Mutating a nanobody against Mini-ribonuclease 3

Target, Mini-ribonuclease 3 from Bacillota: MEQNQAPLCDRGQIQMLAYAYMGDALYDAFVRDRLIRRHPGETAHQLHLRAVRVVRCGAQAKTALGILDSLTPQERDIFRRGRNAKSPTVPKNADVGEYRLATGFEALLGYLHLHGNGERLQEILALCEAQGWEDE

Starting nanobody, numbered sequentially along the chain: QVQLVESGGGLVQAGGSLRLSCAASGFNSRYGAMAWYRQAPGKEREWVAAIALSNGITKYADSVKGRFTISRDNAKNTVYLQMNSLKPEDTAVYYCYVSSRTVYWGQGTQVTVSA

Predicted starting complex, target first:
Amino acid sequence: MEQNQAPLCDRGQIQMLAYAYMGDALYDAFVRDRLIRRHPGETAHQLHLRAVRVVRCGAQAKTALGILDSLTPQERDIFRRGRNAKSPTVPKNADVGEYRLATGFEALLGYLHLHGNGERLQEILALCEAQGWEDE
Amino acid sequence: QVQLVESGGGLVQAGGSLRLSCAASGFNSRYGAMAWYRQAPGKEREWVAAIALSNGITKYADSVKGRFTISRDNAKNTVYLQMNSLKPEDTAVYYCYVSSRTVYWGQGTQVTVSA
Repeated sequence: MEQNQAPLCDRGQIQMLAYAYMGDALYDAFVRDRLIRRHPGETAHQLHLRAVRVVRCGAQAKTALGILDSLTPQERDIFRRGRNAKSPTVPKNADVGEYRLATGFEALLGYLHLHGNGERLQEILALCEAQGWEDE
Repeated sequence: QVQLVESGGGLVQAGGSLRLSCAASGFNSRYGAMAWYRQAPGKEREWVAAIALSNGITKYADSVKGRFTISRDNAKNTVYLQMNSLKPEDTAVYYCYVSSRTVYWGQGTQVTVSA
């Protein structure tokens, strides 16, 4: 009940990588919801194959770059800080730039969610989806 | 019950212009995005342009940037796609798309660009 009323924490207490941790889950859930609705006749396996193409770091990085000019200055700042957050590990052979961009994107989503900006979060997610995930 | 009805398609020579309209009936949401997709014969549907419902910020696919303009008339609940400098490769069925709590597709309008 209380989780529906206000942000969980003061902004100064939450690490950028914790925002990204939350944003990863939010984006994955949103992607699944939209792919099911867009492809109601497909099997779970077919839906999974589509989802993997959208949620992998390279795809998230491309999505994030595509919406940068739609962000407010404050949102761009959160994205930049998430992108620049020190990560103890980056997957071996991963493109570091794409990994950092994906982290910044996820941090933005997590930030908006945890600070009660659910309407803006939904708009950003819908814009990401509407700009053509599957047609990159 | 929501319906998206596209209009404004047709046959035009390369270099010409068309303006597509998408009238949304039964839809009244401040959140989400409206978009245009297109599908050429034998190809997958591809995104063209999108507009955010709350603040009107627009995005474009690289292939149409500078030539196409998406806009919305909030009072009429209608979205437009102004297509200039059309090329034969723009030939497709154009679909209006709305994403909010759920998704809606229009029935499509044919655009044909002759050489």

All structures and changes in binding described here are computed from modelled interfaces, not measured.

1. What does Y31K+S54H+S99R, one mutation in each of the binder's three CDR loops, do to the starting design? Prediction: It comes out behind. Neither version can be placed reliably on the target, so no contact explains the result. The starting sequence remains the working design.

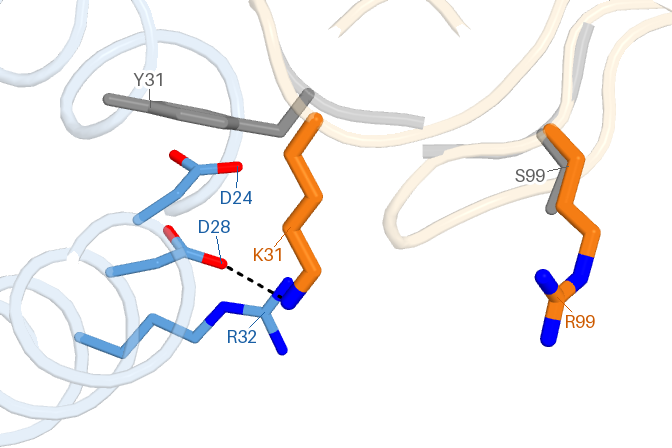
Binder S99R and Y31K near target D24, D28 and R32, with the old binder overlaid on the new pose, old side chains gray, new ones orange and target residues blue. The close-ups each come from a single predicted structure, whose polar contacts are dashed; the description keeps to bonds found in a majority of the models.

2. How does S54T+S99F+R101Y fare, with threonine in CDR2 and two aromatic rings in CDR3? Prediction: The computed effect is negative, and the set is dropped. The binding geometry is still uncertain, and no single mutation can be blamed.

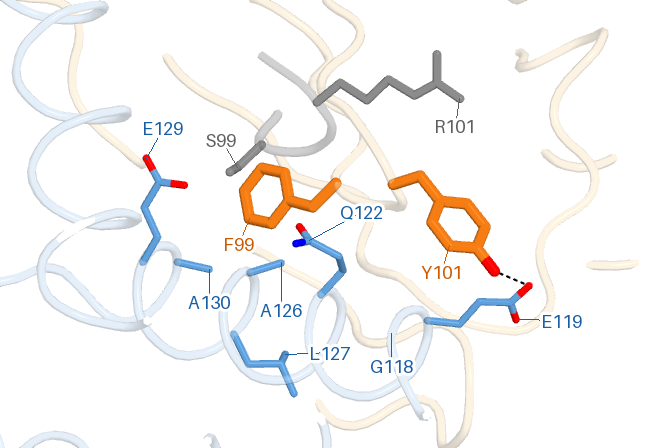
Binder S99F and R101Y with target residues including E119, Q122, A126 and E129.

3. What about S99F alone? Prediction: It is expected to reduce affinity. Trading this small CDR3 hydroxyl for a hydrophobic ring is unfavorable by itself, though there are no trustworthy contacts to show why.

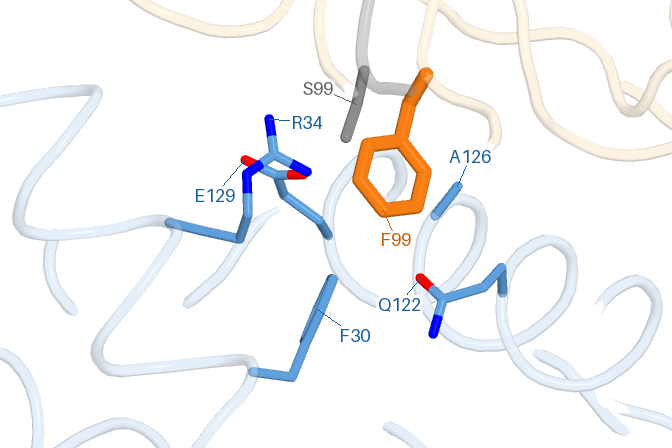
Binder S99F with target F30, R34, Q122, A126 and E129.

4. What if S99E puts a negative charge there? Prediction: This design also falls behind the start, and its placement remains unresolved.

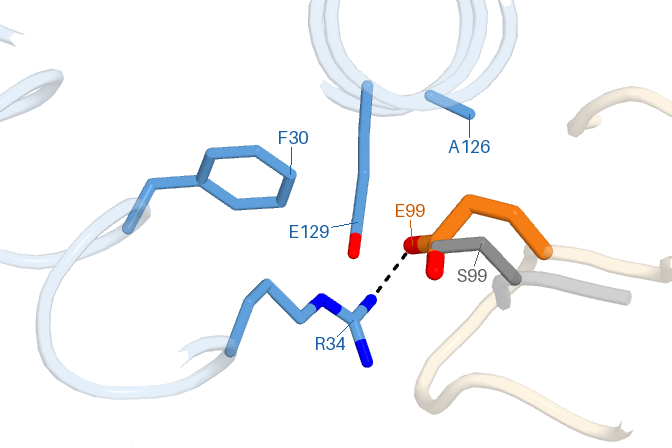
Binder S99E with target F30, R34, A126 and E129.

5. How does S99Y, which carries a hydroxyl on a ring, compare? Prediction: The modelled effect is negative. The pose is unreliable, but a hydroxyl alone seems insufficient to stand in for serine.

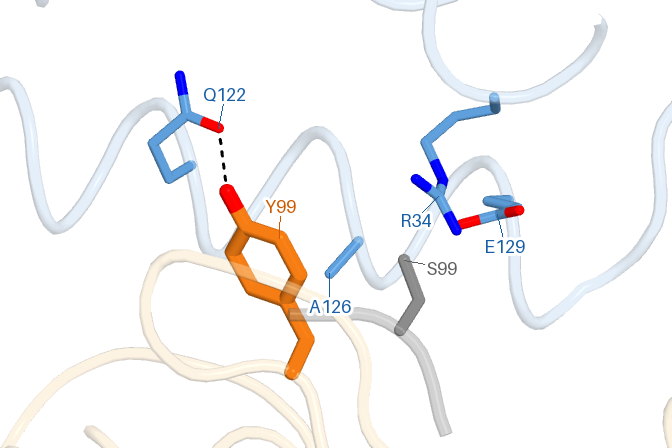
Binder S99Y with target R34, Q122, A126 and E129.

6. And a positive charge, S99R? Prediction: Affinity is expected to drop, again without a dependable pose. Aromatic, acidic and basic replacements all trail serine, which suggests that their larger size is the problem. S99 stays.

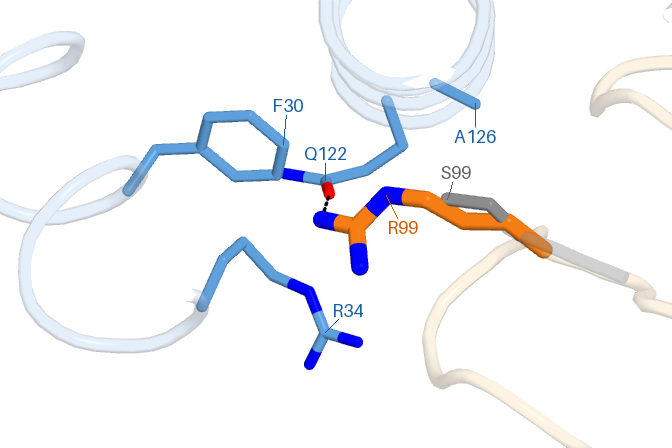
Binder S99R with target F30, R34, Q122 and A126, the old binder overlaid on the new pose.

7. What follows from Y31R in CDR1? Prediction: It comes out about level. Exchanging the ring for a flexible cation leaves the placement unsettled, and the working design keeps Y31.

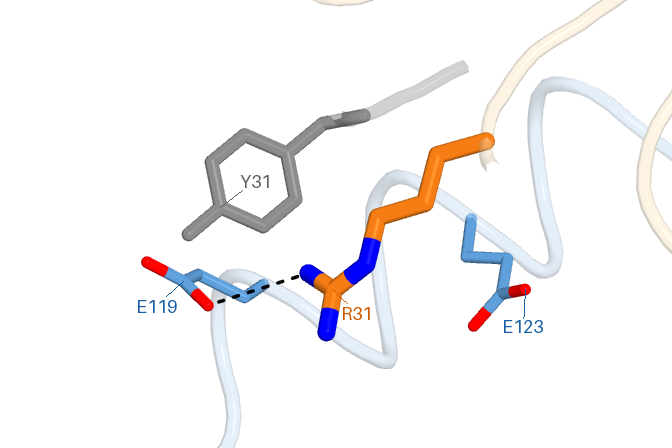
Binder Y31R with target E119 and E123.

8. What happens with L53Q+S99W+R101W, making CDR2 more polar and CDR3 more aromatic? Prediction: The design comes out behind and is set aside. This fits a preference for a small residue at 99, but the mutations come together and no reliable structure separates their effects.

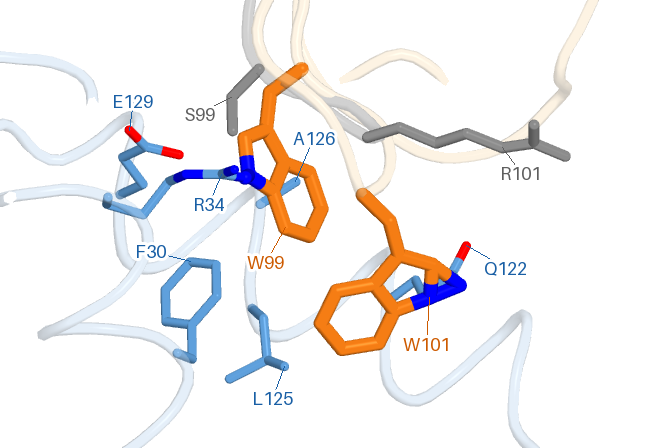
Binder S99W and R101W with target F30, R34, Q122, L125, A126 and E129.

9. What does K59H do in CDR2? Prediction: It is expected to enhance affinity. The binder now has a credible pose, in which H59 hydrogen-bonds to target S70 and the backbone of G66, and rests against target I67. A compact ring that both donates and accepts hydrogen bonds plausibly suits this partly polar stretch of helix. This becomes the working design.

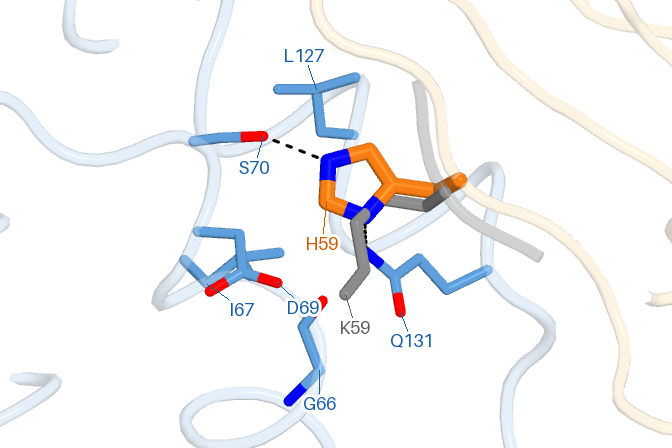
Binder K59H with target residues including G66, I67, S70 and Q131.

10. How does T102N+V103A in CDR3 compare? Prediction: It comes out ahead, and both mutations are kept. N102 hydrogen-bonds to target R37 as threonine did, and A103 lies against target R34 as valine did. The partners are unchanged, so the contacts do not explain the gain or show which mutation supplies it.

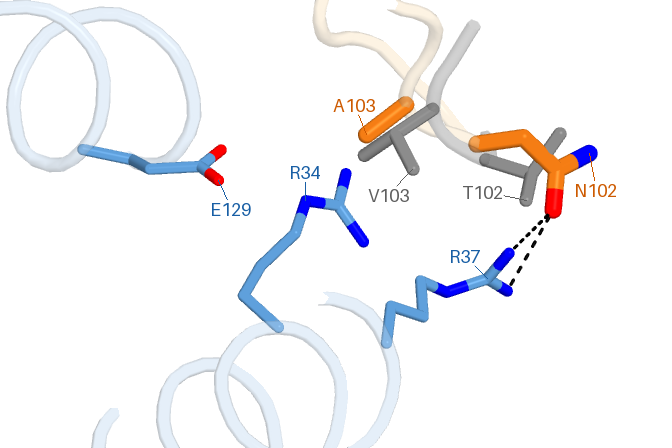
Binder T102N and V103A with target R34, R37 and E129.

11. What if H59K returns lysine to CDR2? Prediction: The computed effect is strongly negative. H59 hydrogen-bonds to target G66 and S70 and contacts I67 and Q131, whereas lysine keeps only Q131. Binder N102 also loses its bond to target R37, while binder E44 gains a salt bridge to target R50. Such scattered changes suggest that the whole binder shifts, with histidine acting as an anchor in this background. H59 stays.

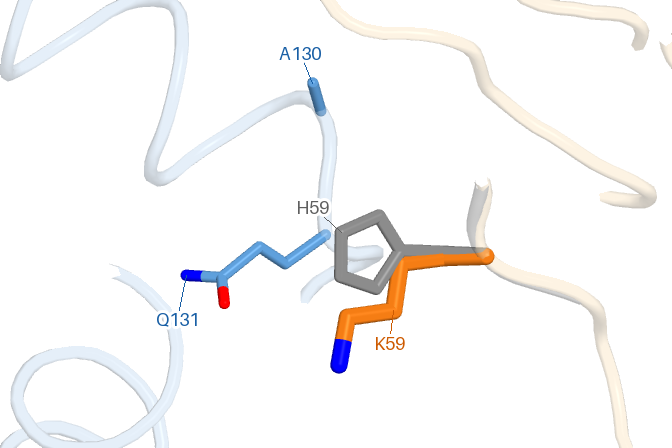
Binder H59K with target A130 and Q131, the old binder overlaid on the new pose.

12. What is the effect of N55T in CDR2? Prediction: It is expected to reduce affinity sharply. N55 only grazes target S70 and R120, and threonine still brushes S70. The larger changes lie in CDR1: binder Y31 and A33 lose contact with target E119 and A126, respectively, and binder G32 loses its backbone bond to target E123. Binder A50 newly meets target A130. Threonine's branching near the backbone may reshape CDR2 and displace the neighboring loop. N55 is retained.

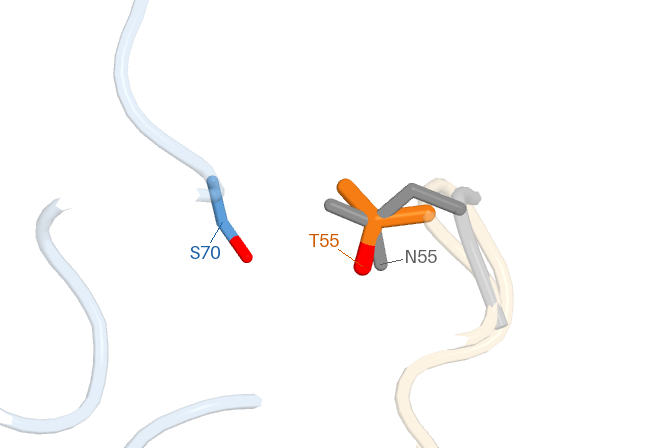
Binder N55T with target S70, the old binder overlaid on the new pose.

13. How does H59A+Y97P, spanning CDR2 and CDR3, fare? Prediction: It falls far behind and is discarded. In the working design, H59 meets target G66, I67, S70 and Q131, while Y97 leans on target E129 and hydrogen-bonds to it. The mutant can no longer be placed with confidence. Both polar rings are gone, and proline may distort the backbone, but the separate costs are unknown.

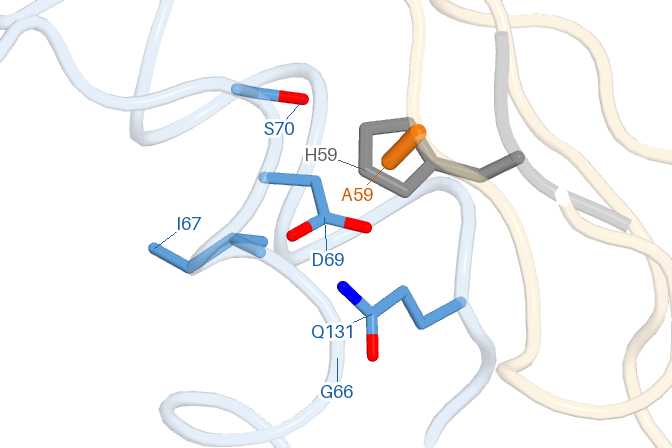
Binder H59A with target G66, I67, D69, S70 and Q131.

14. What does G32Y do in CDR1? Prediction: A large loss of affinity is expected. Glycine's backbone hydrogen bond to target E123 gives way to a glancing contact. Having no side chain probably lets the loop approach this carboxylate closely, and G32 stays.

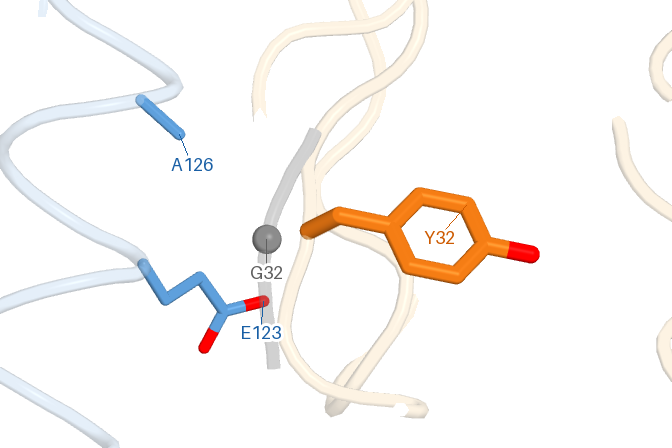
Binder G32Y with target E123 and A126.

15. What comes of A33M+I57W+R101S, one mutation per CDR? Prediction: The modelled effect is positive, and all three enter the working design. M33 keeps alanine's contacts with target A126 and L127 and extends to A130. W57 keeps isoleucine's contacts with target D69 and S70 and adds L127. S101, like arginine, only skims target R34, R37 and Q122. Meanwhile, binder Y37 loses its bond to the target E129 backbone, and H59 loses its G66 bond and I67 contact. Fuller coverage of the hydrophobic patch around L127 may outweigh these losses, though no mutation is tested alone.

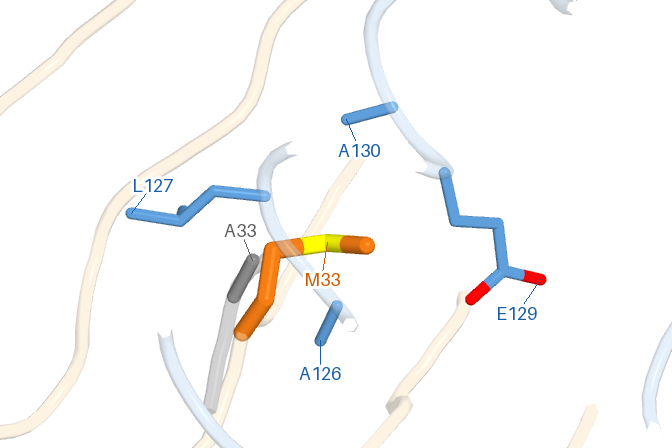
Binder A33M with target A126, L127, E129 and A130.

16. What does H59K do in this background? Prediction: It comes out ahead and is carried forward. Histidine now has only faint contact with target G66 and Q131, whereas lysine settles against G66. Binder N55 gains a hydrogen bond to the target S70 backbone and W57 reaches target I67, although binder W47 loses its bond to the target A130 backbone. The contrast with designs 9 and 11 suggests that histidine is preferable only while it makes its hydrogen bonds, which are already absent here.

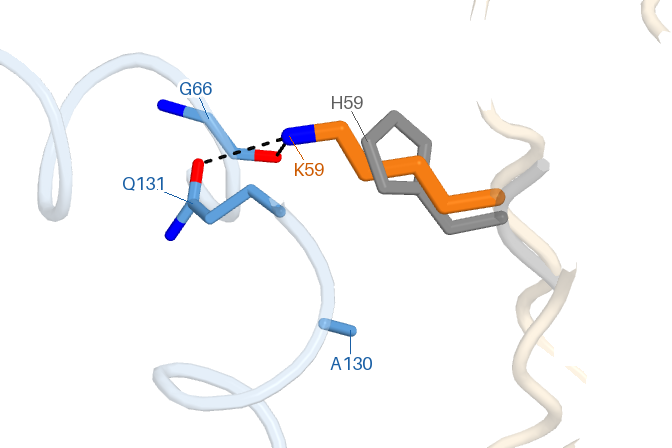
Binder H59K with target G66, A130 and Q131.

17. What if A103E adds a negative charge to CDR3? Prediction: The computed effect is strongly negative, so A103 stays. Glutamate keeps the contact with target R34 and forms salt bridges to R34 and R38, but it also sits near the like-charged target E129. Binder Y97 loses its hydrogen bond and packing with E129, and binder Y37 loses its bond to R38. Repulsion and disrupted neighbors apparently cost more than the salt bridges return.

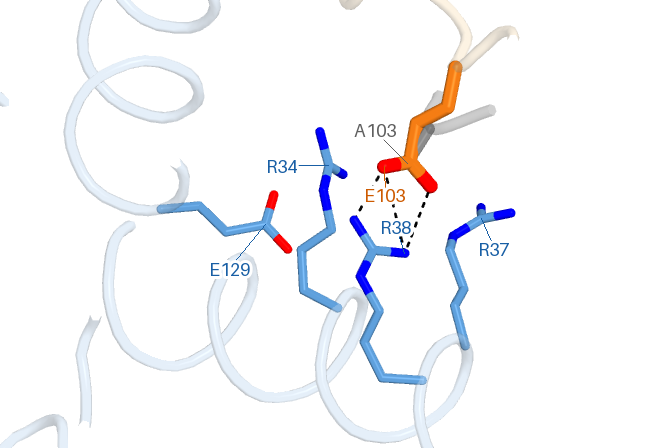
Binder A103E with target R34, R37, R38 and E129.

The best overall is design 16, which carries A33M+I57W+R101S+T102N+V103A, with position 59 back at its original lysine. It comes out far ahead of the start in the prediction, and its interface is modelled with confidence.

Final sequence: QVQLVESGGGLVQAGGSLRLSCAASGFNSRYGMMAWYRQAPGKEREWVAAIALSNGWTKYADSVKGRFTISRDNAKNTVYLQMNSLKPEDTAVYYCYVSSSNAYWGQGTQVTVSA

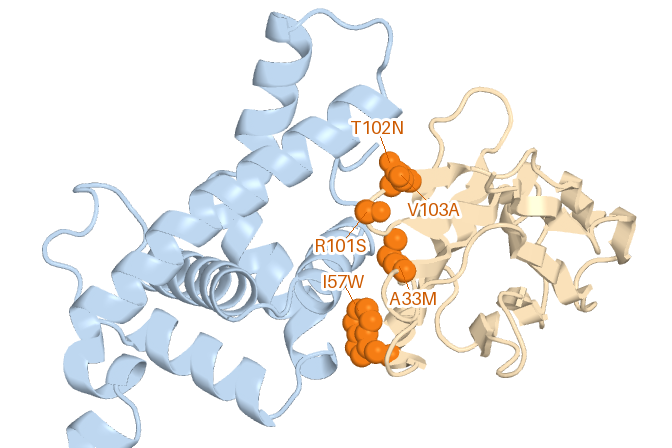
The final complex, with the target pale blue, the binder pale orange and side chains that differ from the start as orange spheres.

Against this target, the predictions favor a hydrophobic center surrounded by hydrogen bonds. Binder M33, W47, A52 and W57 together cover target A126, L127 and A130, with W57 also contacting target I67 and S70 and hydrogen-bonding to D69. Large hydrophobic side chains at 33 and 57 appear to suit this patch, although they arrive together with S101.

Around that center, target E123 takes hydrogen bonds from the backbones of binder G32, L53 and S54 and from the S54 hydroxyl, with binder Y31 alongside. Glycine at 32 and asparagine at 55 are favored over the replacements tried. On the other flank, binder Y97 and S99 bond to target E129, S99 and the S100 backbone to target R34, N102 to target R37, and framework Y37 to target R38. Neutral polar side chains suit these charged partners in the model, along with a small alanine at 103.

The predictions argue against bulk at binder positions 32 and 99, though the evidence at 99 comes from uncertain poses. They also disfavor threonine at 55, glutamate at 103 and the pair H59A+Y97P. Position 59 depends on its surroundings: histidine is favored where it bonds to target G66 and S70, and lysine once M33, W57 and S101 are present.